Engineer: The target is a DUF1844 domain-containing protein from Acidobacteriota, and the site is a helix with its flanking loops. The binder is an 89-residue minibinder.

Target sequence: MSEHDHHLPPATFEFLVLSLRVQAEIHLGLYPAPDGATADINVARHTIDLLAVLQAKTKGNLSIEEQRLLDNTLTELRFRFVQASQASRPPQPAEHKPEEQTEPPAQAEPPASNG

Starting binder: SSPEDIRRRRAERRALIRAFDVAEDGTAEEIREVIEEIRRVRAGAKRSHVKRYLTIAEFLLKKVLEAGEDGRQERERAVQILWRFLLNL

The predicted pose of the binder on its target:
């Protein structure tokens, strides 16, 4: 009766990229979720940034296929990140709300939180 | 933990192991059987990450079924994702 020890994934650059891609995709909400509350756009962005660091640090040292996989992964994730950011953005400007429909009454914008 | 909890967790792990195996080289009929097992096990699951993993496992196996004979890429992707789930279960 074999356990998961007989099905270890290969230790390849491609699997590393796939693993980060899956983490980003989950937090972009691209997979169905039973409870509906699993996406974390900040984790997705951080994971995309890690892939970008990996891209920069491996430049010139990847096979053609490895480079294509990484480039395509980043391009697709960035596109999906923009889509997810638009879908999850509330209609109001900040978080708890004021409304600045051209904000006539200027409560000095909380500079750090709206920045 | 209770014997019922132990039995439930074993069923959850077994379902994911079977999902991995049929994603790698299962027939369409075998994949459909595992999808039905996943649905039954998910209905009883209590931990949220397990529910998520089983939900995604079903989705991945359905993508393999939809791809049919051209499904080599879909199978490779499913296997790699399911492996990650087994490691983090």
């Amino acid at each position: 009766m074999s356990e998961h020890d007989h099905h270890l994934p290969p230790a390849t650059f491609e699997f590393l990229v796939l693993s980060l891609r899956v983490q980003a995709e989950i937090h972009l909400g691209l997979y169905p979720a039973p409870d509906g509350a699993t996406a974390d756009i900040n984790v997705a962005r951080h994971t995309i940034d890690l892939l970008a660091v990996l891209q920069a640090k491996t430049k010139g040292n990847l096979s053609i296929e490895e480079q294509r996989l990484l480039d395509n992964t980043l391009t697709e994730l960035r596109f999906r990140f923009v889509q997810a950011s638009q879908a999850s953005r509330p209609p109001q400007p900040a978080e708890h709300k004021p409304e600045e429909q051209t904000e006539p009454p200027a409560q000095a914008e909380p500079p750090a939180s709206n920045g | 933990s209770s014997p019922e909890d132990i039995r439930r967790r074993r069923a959850e792990r077994r379902a994911l192991i079977r999902a991995f195996d049929v994603a790698e080289d299962g027939t369409a009929e075998e994949i459909r059987e595992v999808i039905e097992e996943i649905r039954r096990v998910r209905a009883g699951a209590k931990r949220s990450h397990v529910k998520r993993y089983l939900t995604i496992a079903e989705f991945l196996l359905k993508k393999v079924l939809e791809a049919g004979e051209d499904g080599r890429q879909e199978r490779e992707r499913a296997v790699q994702i399911l492996w990650r789930f087994l490691l983090n279960l």

Analyst: The binder's third helix lies against target I26 and the loop from Y31 to P34. Its fourth follows the target helix and reaches the loop from H7 to P9. All structures and outcomes here are computed rather than measured.

Engineer: Binder F20 touches target H7, while binder W83 hydrogen-bonds to H7's backbone and rests against H7, L8 and P9. What happens to affinity with F20→I and W83→F?

Analyst: Predicted affinity falls, so the starting design remains the running best. No reliable bound arrangement emerges, leaving no contacts to explain the loss.

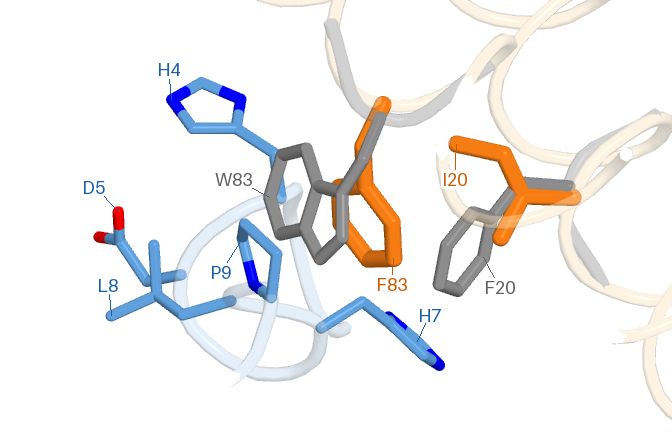
W83→F and F20→I overlaid on the earlier pose, with old side chains gray, new ones orange, and target residues including H7, L8 and P9 blue. Only one of the repeated predictions is pictured each time, with dashes for its possible hydrogen bonds; the text goes by what most predictions agree on, which may be fewer bonds.

Engineer: Binder F59 lies against target Y31 and P32, and binder F85 has no steady partner. How do F59→Y and F85→L change binding?

Analyst: They boost predicted binding, and this variant becomes the running best. Y59 keeps both contacts and L85 grazes target I26. Binder R52 gains a hydrogen bond to target T38's backbone, and binder R77 no longer sits near target R21, though W83 loses its packing against H7. Less charge repulsion may help, but neither mutation can take sole credit.

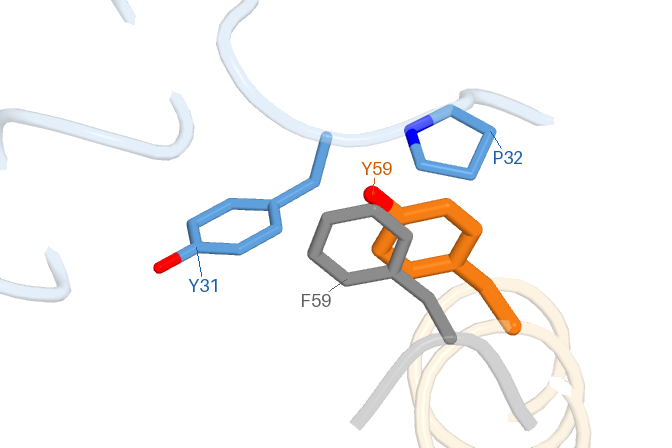
F59→Y beside target Y31 and P32.

Engineer: Describe the change in predicted affinity from Y59→K, which replaces that ring against target Y31 and P32.

Analyst: It falls sharply, and the binder has no dependable placement. A flexible, charged lysine is probably a poor substitute for a flat surface against tyrosine and proline rings. Y59 stays.

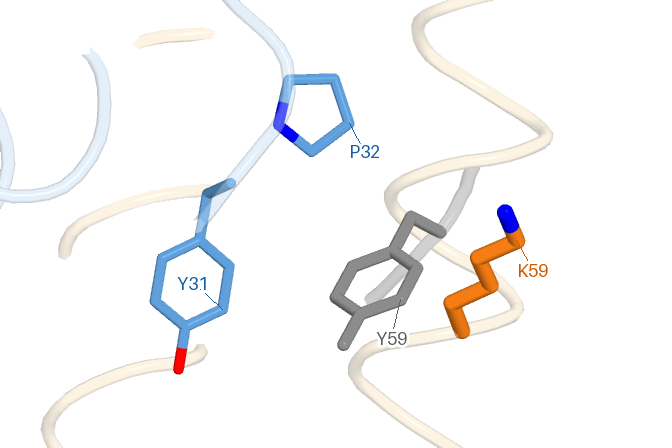
Y59→K beside target Y31 and P32.

Engineer: Binder I17 has no steady contact, while R52 meets target I26, P34 and the T38 backbone. How would binding shift with I17→L and R52→M?

Analyst: It is predicted to weaken greatly, with no convincing complex, so both are dropped. Methionine cannot donate arginine's hydrogen bond, a plausible cause, although I17→L may contribute.

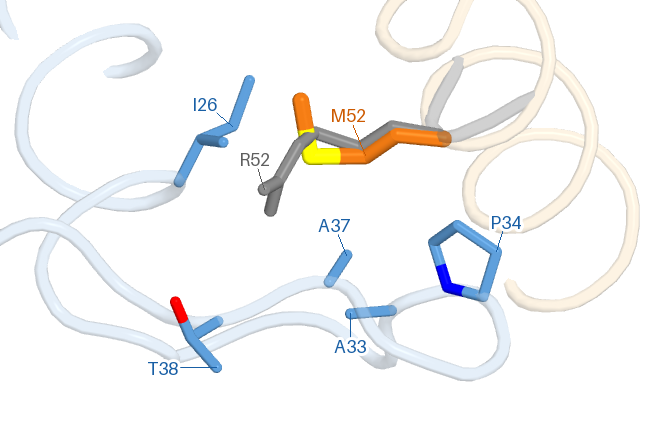
R52→M overlaid on the earlier pose, near target I26, P34 and T38.

Engineer: What happens to affinity when F20→I alone removes the ring beside target H7?

Analyst: Predicted affinity rises, making this the running best. I20 has no steady contact, but binder W83 regains target H7 and L8 while leaving P10. The smaller residue may let the tryptophan settle against that loop.

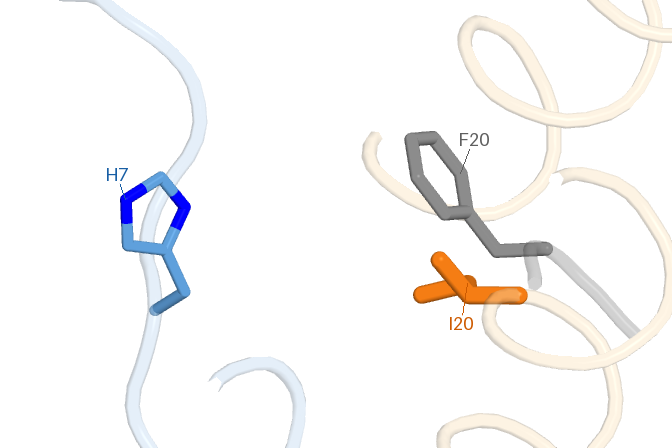
F20→I near target H7.

Engineer: Binder I81, in the fourth helix, touches target V22 and Y31. How does I81→V change binding?

Analyst: It erodes predicted binding, so I81 stays. Valine keeps V22 but loses Y31, suggesting that with one carbon fewer it fills this hydrophobic space less well.

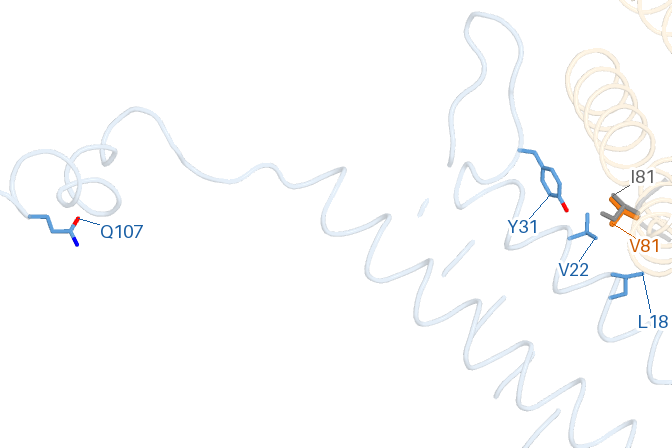
I81→V among target L18, V22 and Y31.

Engineer: Binder R77 now lacks a steady partner, while W83 covers target H7, L8, P9 and F15. Describe the effect of R77→T with W83→M.

Analyst: Predicted affinity falls steeply, and neither is kept. The binder's placement becomes uncertain, so contacts cannot show whether the lost ring, the lost charge or the combination is responsible.

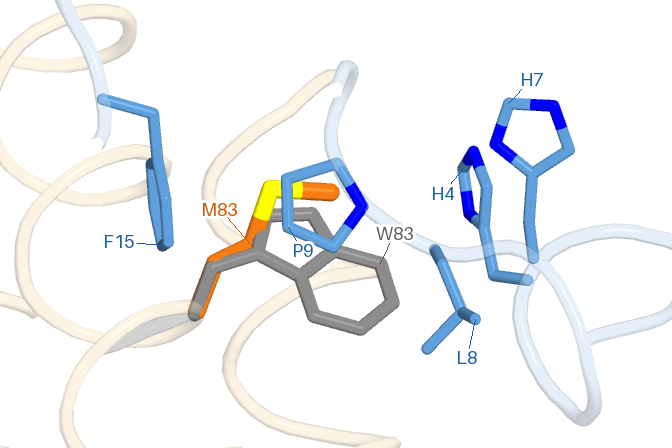
W83→M overlaid on the earlier pose, near target H7, L8, P9 and F15.

Engineer: Binder I17 now touches target H4. Binder R84 lies along target S19, V22 and Q23, hydrogen-bonding to Q23 and the S19 backbone. How would binding shift with I17→K and R84→V?

Analyst: It is predicted to strengthen greatly, and both join the running best. K17 has no steady contact, while V84 nestles among target F15, L18, S19 and V22. Binder Y53 now hydrogen-bonds to target Q23 and touches I26, though binder I81 loses Y31. A compact nonpolar residue probably suits this largely hydrophobic patch better than arginine, but the two mutations are not separated.

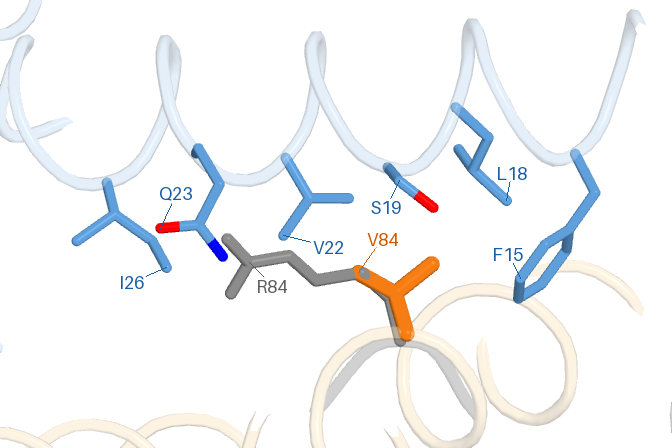
R84→V against target F15, L18, S19, V22 and Q23.

Engineer: Binder I20 has no steady partner, and L85 brushes target V22 and I26. What happens to affinity with I20→L and L85→V?

Analyst: Predicted affinity falls, and the running best stands. Neither new residue holds a target contact. Valine may be too short to reach, or either mutation may disturb the binder's own packing.

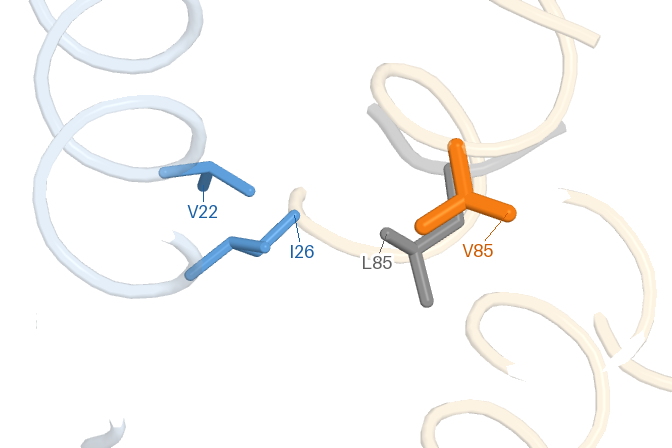
L85→V near target V22 and I26.

Engineer: L85 has those same light contacts, and binder L87 sits against target P9 and F15. How do L85→M and L87→K change binding?

Analyst: They severely erode predicted binding and are discarded. M85 has no steady contact and K87 only skims F15, although binder I81 regains target Y31. Putting a charge against two nonpolar rings is a likely cost, but M85 may share the blame.

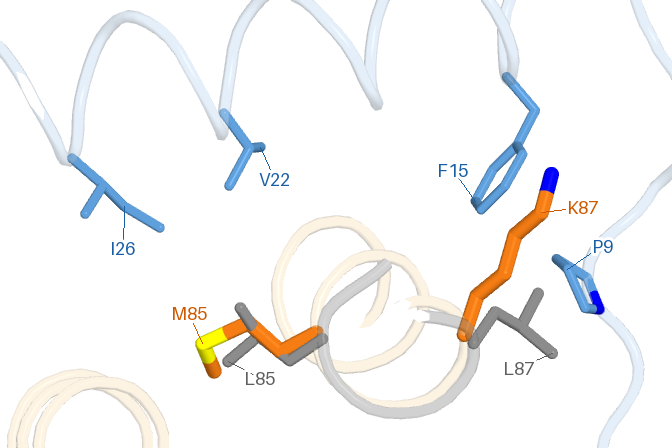
L87→K and L85→M with target P9, F15, V22 and I26.

Engineer: Binder K62 makes no steady contact, and W83 still covers target H7, L8, P9 and F15. Describe the effect of K62→E with W83→F.

Analyst: Predicted affinity holds about steady, so neither is adopted. F83 keeps all four partners, binder I20 picks up target H7, and binder Y53 loses target I26. A smaller ring seems sufficient here, so the earlier loss involving W83→F may depend on the surrounding sequence.

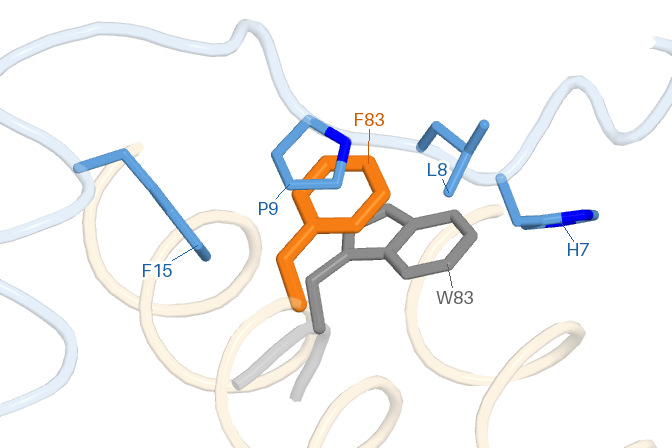
W83→F against target H7, L8, P9 and F15.

Engineer: Binder K17 has no steady partner, while I56 touches target I26 and Y31. How would binding shift with K17→G and I56→M?

Analyst: Predicted binding hardly shifts, and the running best is unchanged. M56 keeps both contacts, though binder Y53 loses target Q23 and I26. Methionine apparently supplies a comparable hydrophobic surface.

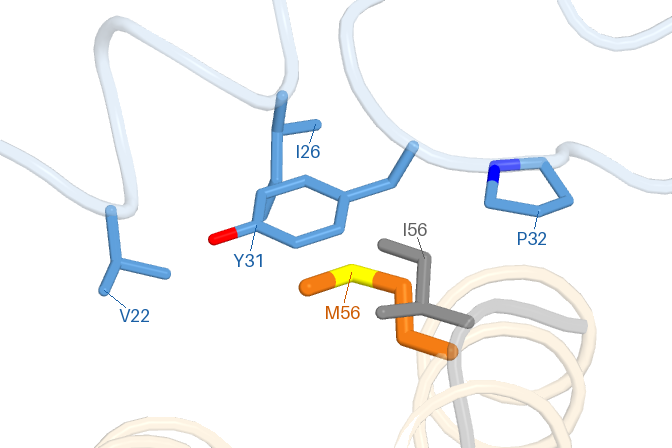
I56→M among target V22, I26, Y31 and P32.

Engineer: Binder R52 meets target I26, P34 and the T38 backbone, and binder R77 now grazes target Y31. What happens to affinity with R52→G and R77→V?

Analyst: Predicted affinity falls, so both arginines stay. G52 scarcely reaches P34, and V77 has no steady contact. Losing R52's packing and hydrogen bond is a likely cause, consistent with the methionine variant, though neither variant isolates that position.

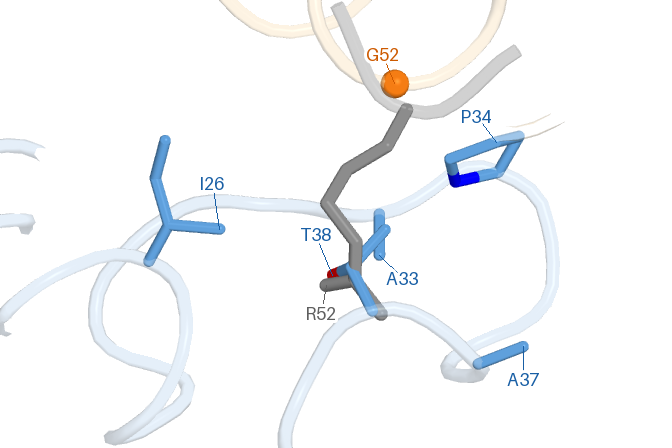
R52→G near target I26, P34 and T38.

Engineer: Binder T55 rests on target P32, A33 and P34, and V84 on target F15, L18, S19 and V22. How do T55→L and V84→M change binding?

Analyst: They erode predicted binding badly, and neither carries forward. L55 keeps its partners, but M84 loses L18 and binder Y53 loses target I26. Extra bulk at either position may keep the helices from seating closely.

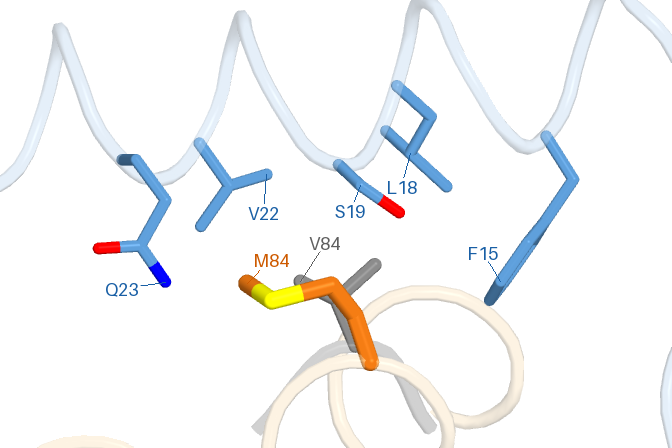
V84→M against target F15, L18, S19 and V22.

Engineer: Binder K63 has no steady target contact. Describe the change in predicted affinity from K63→E.

Analyst: It holds roughly steady, and K63 is retained. Glutamate makes no steady contact either, so the charge reversal is probably too far from the target to matter.

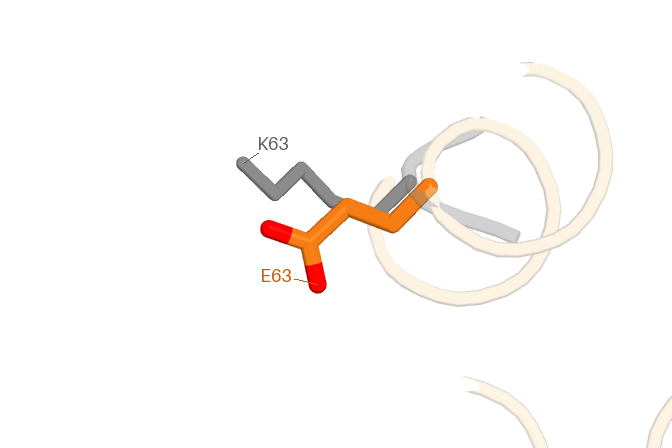
K63→E, with no target residue close enough to draw.

Engineer: Binder Y53 hydrogen-bonds to target Q23 and touches I26, while binder Y59 lies against target Y31 and P32. How would binding shift with Y53→K and Y59→G?

Analyst: It is expected to weaken, so both tyrosines stay. Neither replacement holds a target contact. The missing ring surfaces and hydrogen bond probably account for the loss, in unknown shares.

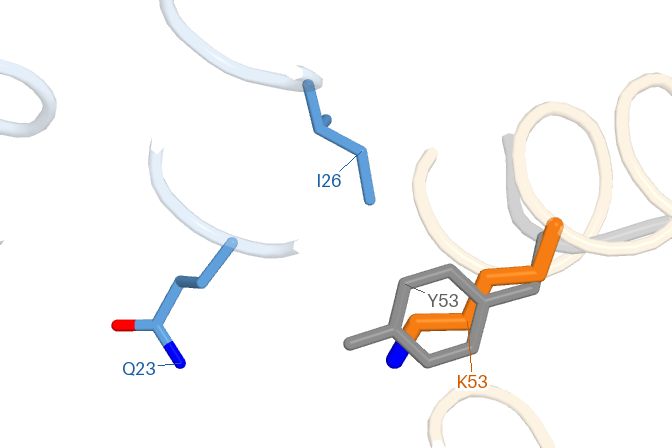
Y53→K near target Q23 and I26.

Engineer: What happens to affinity when W83→K replaces the ring covering target H7, L8, P9 and F15?

Analyst: Predicted affinity stays about level, and the running best keeps W83. Lysine retains H7 and P9, while binder K17, I20 and L86 all gain contact with target H7, perhaps compensating. A ring at 83 therefore seems dispensable in this design.

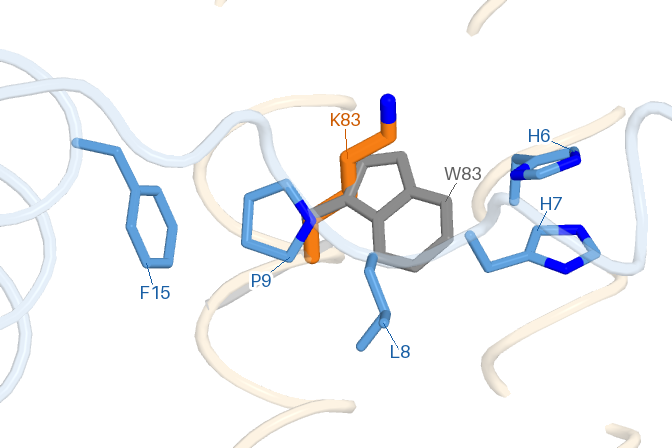
W83→K beside target H7, L8, P9 and F15.

Engineer: Which variant is best overall?

Analyst: The one carrying I17→K, F20→I, F59→Y, R84→V and F85→L. Its predicted binding is far better than the starting design's, and its interface is modelled with confidence.

Final binder: SSPEDIRRRRAERRALKRAIDVAEDGTAEEIREVIEEIRRVRAGAKRSHVKRYLTIAEYLLKKVLEAGEDGRQERERAVQILWVLLLNL

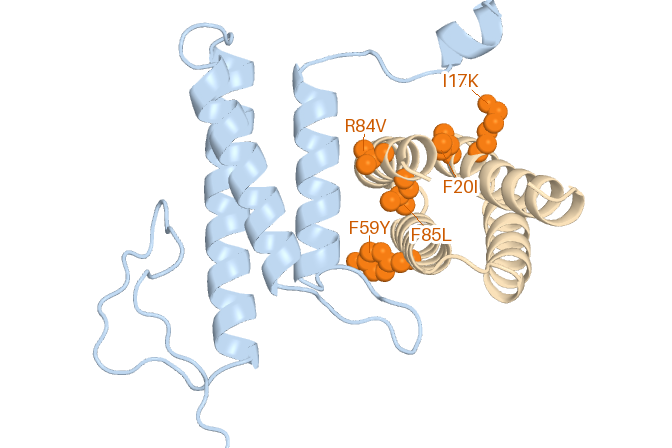
The whole final complex, with the target pale blue, the binder pale orange, and side chains that differ from the start as orange spheres.

Engineer: What does this target want from a binder?

Analyst: The predictions favor close, mostly nonpolar packing from two helices. On the binder's fourth helix, that means a compact valine at 84 against target F15, L18, S19 and V22, isoleucine at 81 against V22, and leucine at 87 against P9 and F15, with leucine at 85 on the edge.

On the third helix, they favor an aromatic ring at 59 against target Y31 and P32, a hydrophobic residue at 56 against I26 and Y31, and side chains that both pack and hydrogen-bond: arginine at 52 for the T38 backbone and tyrosine at 53 for Q23. Binder positions 62 and 63 tolerate charge reversal, and 83 accepts phenylalanine or lysine once the rest is in place.

The clearest things to avoid are lysine at 59 and shortening 81 to valine. Paired mutations also argue, less directly, against charge at 87, extra bulk at 55 or 84, and giving up binder R52 or Y53.